The target, a pentatricopeptide repeat (PPR) protein from Thalictrum thalictroides: MLGRSMKPDVVTYNSLIHGLCRFGRQKEALSLFEKMLSQNIKPNVTTCNILVDFLSKQGRMKDAFQIVEMMSHTGLKPDVVTYNSLIHGLCVLDQWNEAKKILVKIHGLCMTINGS

The starting design, a 65-residue minibinder: DILEEPKELLELIEEMIKFYEKEKEIYKRRGDHEYANINKEMIKFLRNVKRYVEKKLKELEEKAQ

The binder lays two helices across a mostly helical site. Target residues D94 and W96 mark one end, L103, I106 and H107 the middle, and N114 the other end. Below, residues numbered 80 or higher are the target's and the rest are the binder's. All structures and binding outcomes are computed, not measured. Each step edits the reference, the best design so far, which is initially the starting design.

Step 1 is E5Q+Y52R. E5 touches W96 and hydrogen-bonds to N97, while Y52 lies against H88 and C91. The computed result is weaker binding. Q5 keeps only W96 and R52 only H88, so either lost contact could be responsible.

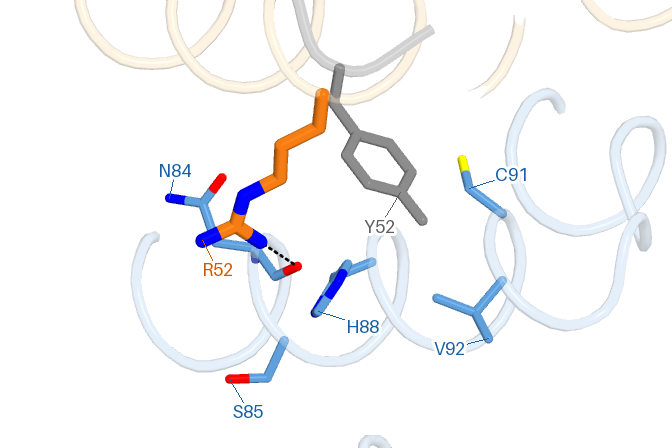
Y52R near H88 and C91, with the old side chain gray, the new one orange and target residues blue. Each close-up shows one of several predicted models, with close polar atoms joined by dashes; some don't hold up in repeat predictions, and the text doesn't count them.

Step 2 is V49I+K56V. V49 grazes N84 and I87; K56 forms a salt bridge with D94 and rests on W96. All told, the variant is predicted to bind far more weakly. I49 makes fuller contact and V56 still meets W96, but losing the charge pair probably outweighs the added packing.

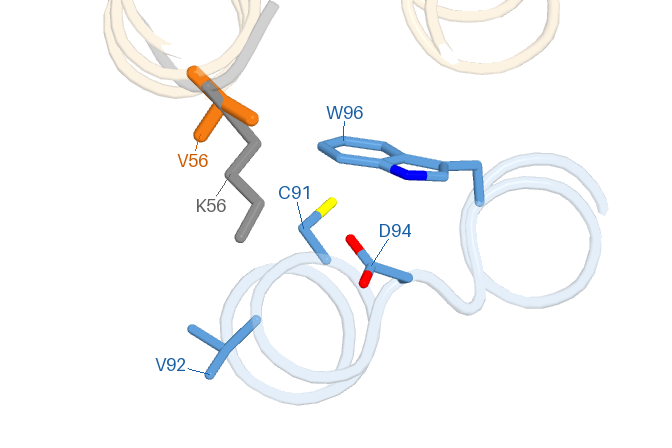
K56V beside D94 and W96.

Step 3, E5M+F45S, replaces the partner of N97 and the ring that covers N84, L103 and I106. The variant shows a large loss in predicted affinity. It cannot be placed reliably on the target, but serine is presumably too small and polar for that largely hydrophobic patch.

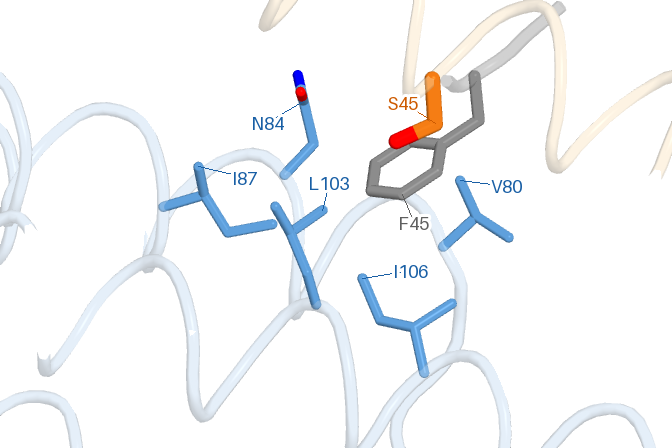
F45S with N84, L103 and I106.

Step 4 is I38A+F45H, changing the same ring and an isoleucine that brushes N114. With these edits, binding is expected to be reduced. A38 has no stable contact, and H45 keeps only N84. A polar ring seems a poor match for L103 and I106.

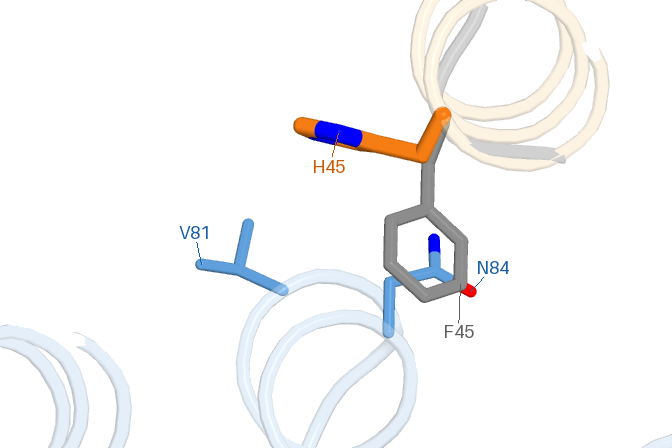
F45H near V81 and N84, with the old binder laid onto the new pose.

Step 5 is P6M+Y20M. P6 sits on W96; Y20 hydrogen-bonds to H107 and touches C110. Relative to the reference, modelled binding moves downward. The methionines retain W96 and C110, but the H107 bond disappears, as does some packing elsewhere on W96 and L103. New bonds from E23 and Y27 to N114 apparently do not compensate.

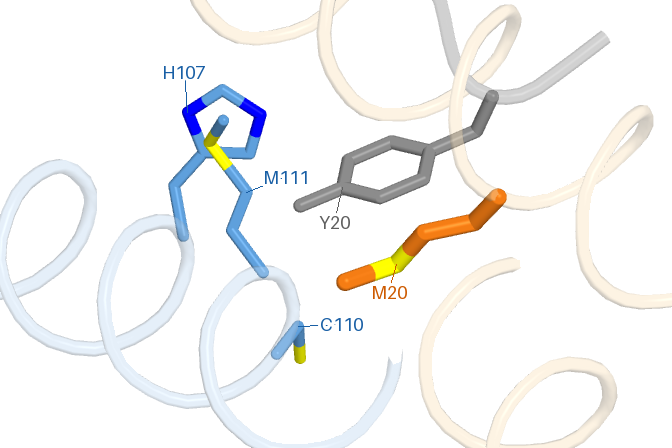
Y20M with H107, C110 and M111.

Step 6, F19K+Y20N, edits that tyrosine and its neighbor, which rests against H107 and M111. Computed binding is weaker. K19 finds no lasting partner, and N20 bonds to H107 but misses C110. The hydrogen bond alone seems unable to stand in for two aromatic rings.

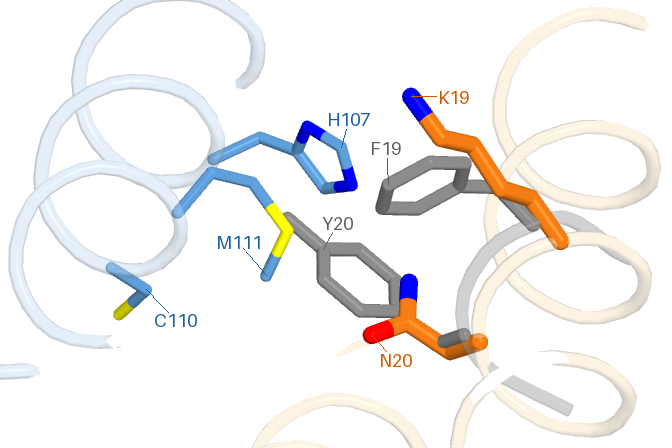
F19K and Y20N with H107, C110 and M111.

Step 7 is Y35I+L60Q, at residues that only skim N114 and W96, respectively. Overall, the variant is predicted to bind much more weakly. Both light contacts vanish, along with packing of E5 against N97 and L9 against L103. These changes do not readily explain so large a drop.

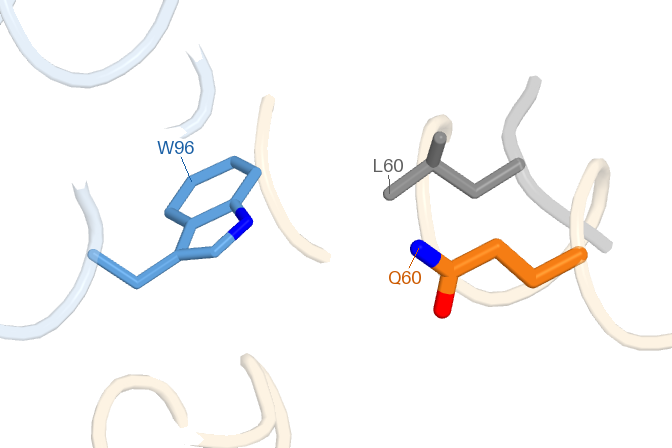
L60Q beside W96.

Step 8 is E8W+N39Q. E8 lightly contacts K100, as N39 does N114. The prediction is a loss in affinity. Yet W8 now lies against K100, Q39 hydrogen-bonds to N114 and Y27 gains packing there, while only E5's packing against N97 goes. The contacts leave this result unexplained.

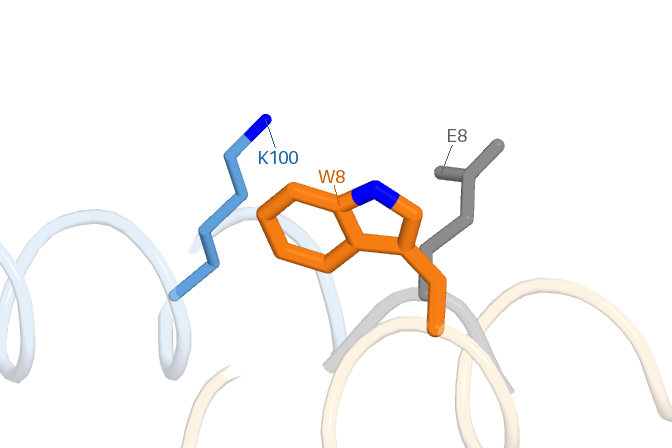
E8W beside K100.

Step 9 is L9I+F19L. L9 nestles among W96, K100 and L103, and F19 covers H107 and M111. With both applied, binding is expected to be sharply reduced. No dependable complex emerges. Both edits preserve hydrophobicity, which suggests that shape matters at one or both positions.

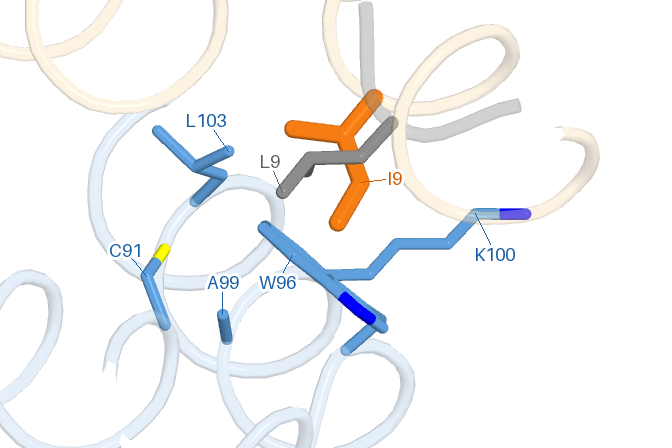
L9I among W96, K100 and L103.

Step 10 is E8P+M42F. E8 is at the fringe of K100, and M42 lies across I106 and C110. Modelled binding falls far below the reference, and the binder's placement becomes uncertain. Proline may disrupt the first helix, or a rigid ring may not fit where flexible methionine does.

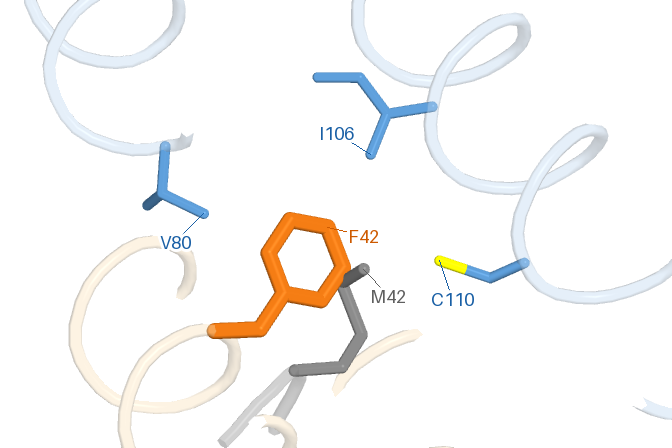
M42F with V80, I106 and C110.

Step 11, E5P+Y20F, changes the residues that hydrogen-bond to N97 and H107. The computation gives weaker binding. P5 still touches W96 and F20 still touches C110, but neither side chain can make the old bond. At least one of these polar links probably matters.

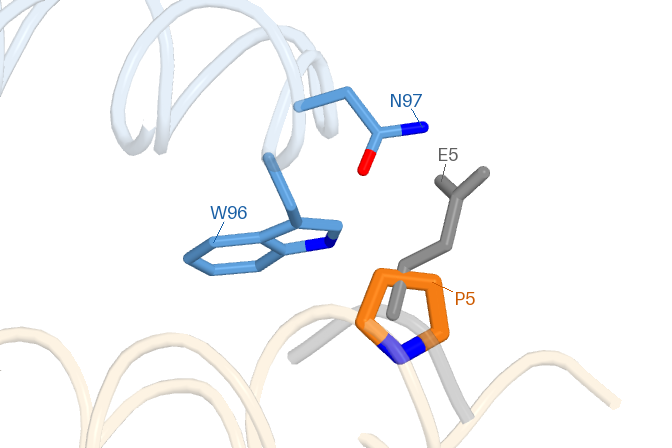
E5P beside W96 and N97.

Step 12 is Y20M+K56E, at the partners of H107 and D94. Taken together, the edits are predicted to weaken binding greatly. The new contacts cannot be read with confidence, but methionine lacks tyrosine's hydroxyl, and glutamate would be likely to repel the negative D94.

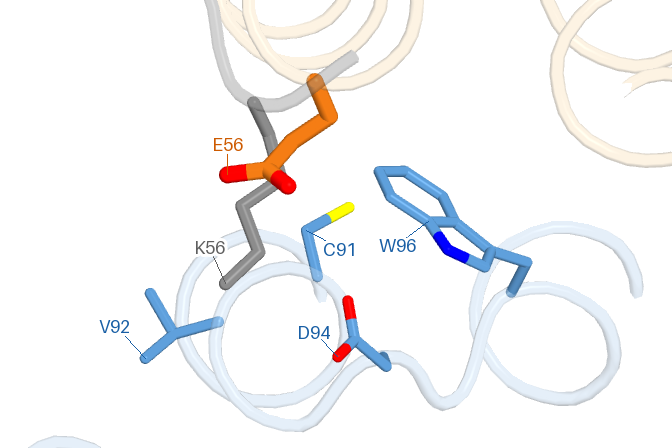
K56E with D94 and W96.

Step 13 is L9Y+I13F. Both original residues touch L103, and L9 also meets W96 and K100. The variant suffers a large loss in computed affinity and has no well-defined bound position. Two aromatic rings may overcrowd a space suited to smaller aliphatic chains.

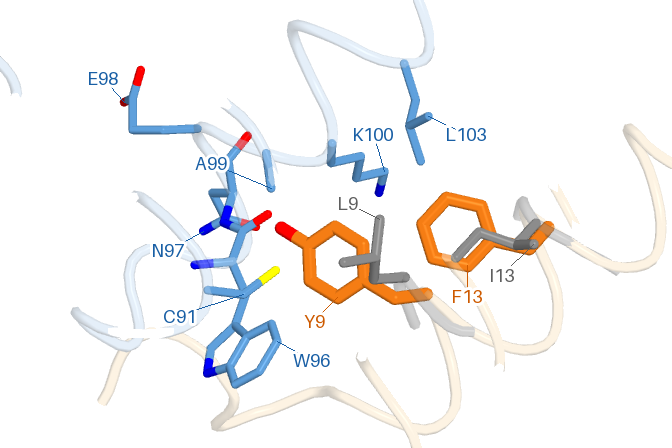
L9Y and I13F near W96, K100 and L103, with the variant laid onto the earlier design's pose.

Step 14, L9W+L12W, replaces two leucines that share L103. With the tryptophans in place, expected binding is greatly reduced. The arrangement is again unresolved. Excess bulk is plausible, although the earlier isoleucine variant suggests that position 9 may depend on shape as well as size.

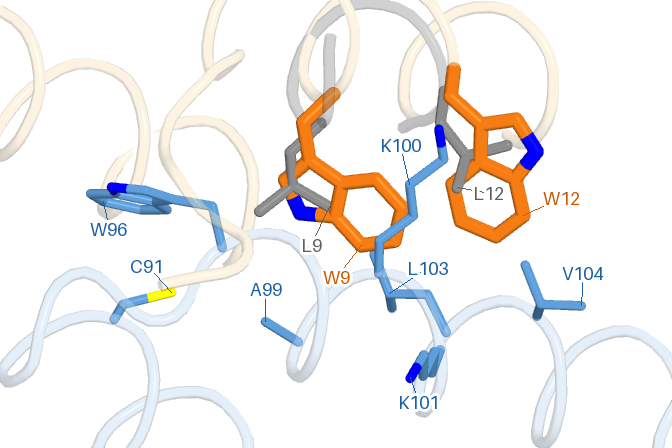
L9W and L12W near W96, K100 and L103, with the variant laid onto the earlier design's pose.

Step 15 is F19T+K56E, changing the ring on H107 and M111 and the lysine paired with D94. Modelled binding moves steeply downward, with no trustworthy geometry. Charge repulsion is again a suspect, as is threonine's small packing surface. The starting design remains the reference.

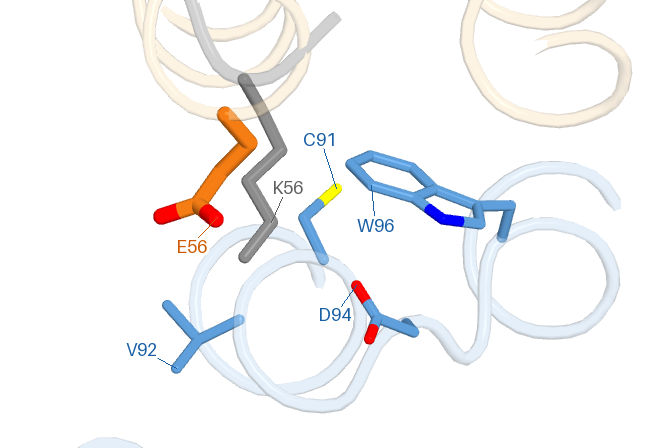
K56E near C91, V92, D94 and W96.

Step 16 is Y35K+K56R. Y35 just reaches N114, while K56 engages D94 and W96. The computed result is tighter binding. K35 lies against N114 and hydrogen-bonds to its backbone, and R56 preserves both the salt bridge and the W96 contact, though E5 loses its packing against N97. Lysine's flexible reach or arginine's broad charged group could explain the gain. Both edits carry forward into the new reference.

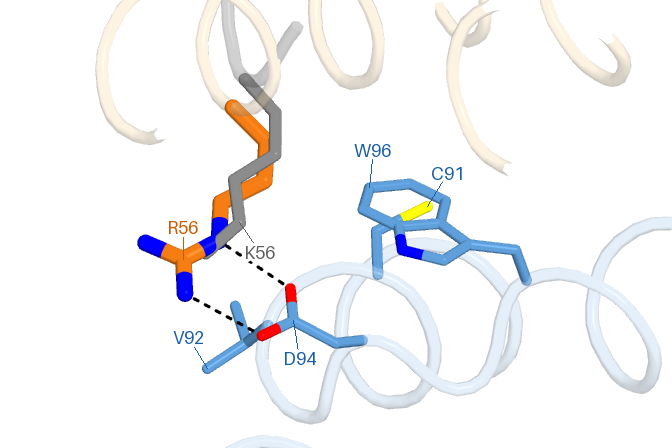
K56R beside D94 and W96.

Step 17 adds E23K+L46T. E23 has no persistent target contact, and L46 only grazes L103. All told, this variant is predicted to bind more strongly, and it becomes the reference. T46 makes no stable contact, but K23, F19 and Y27 now pack against N114, and N39 hydrogen-bonds to it. This cluster seems to outweigh the lost bonds from K35 to the N114 backbone and from N48 to N84, though neither edit is tested alone.

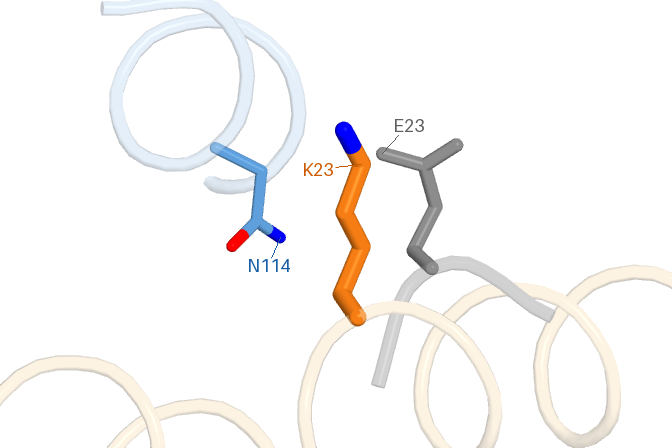
E23K beside N114.

The best design overall carries E23K+Y35K+L46T+K56R and is predicted to bind far better than the start: DILEEPKELLELIEEMIKFYEKKKEIYKRRGDHEKANINKEMIKFTRNVKRYVEKRLKELEEKAQ

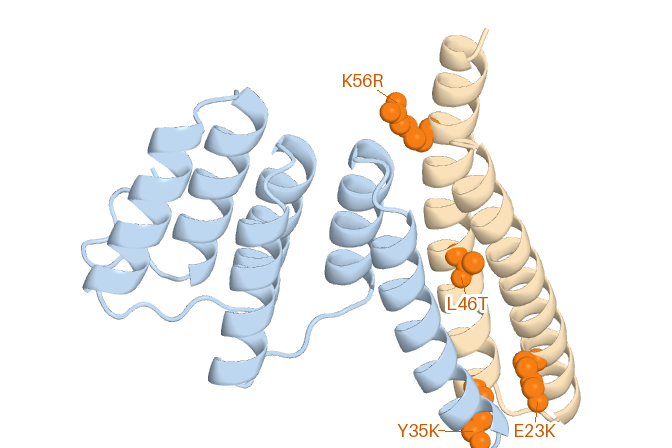
The whole final complex, with the target pale blue, the binder pale orange and the side chains changed by E23K, Y35K, L46T and K56R as orange spheres.

Because the edits come in pairs, what this target wants at any single position is an inference. In the middle of the site, the predictions favor well-fitted hydrophobic side chains: I13 and M16 on L103, M42 on I106 and C110, and F45 spanning N84, I87, L103 and I106. Beside them they favor aromatic residues, with F19 covering H107 and M111, and Y20 supplying both a bond to H107 and packing against C110.

At one end, they favor leucine at position 9 against W96 and K100, glutamate at 5 for N97, tyrosine at 52 near N84 and H88, and a long positive side chain at 56 for D94. At the other, they favor lysines at 23 and 35, with Y27 and N39 hydrogen-bonding to N114. They argue against neutralizing or reversing the charge at 56, enlarging or reshaping L9, giving up the rings at 19 and 45, or keeping only half of what Y20 does.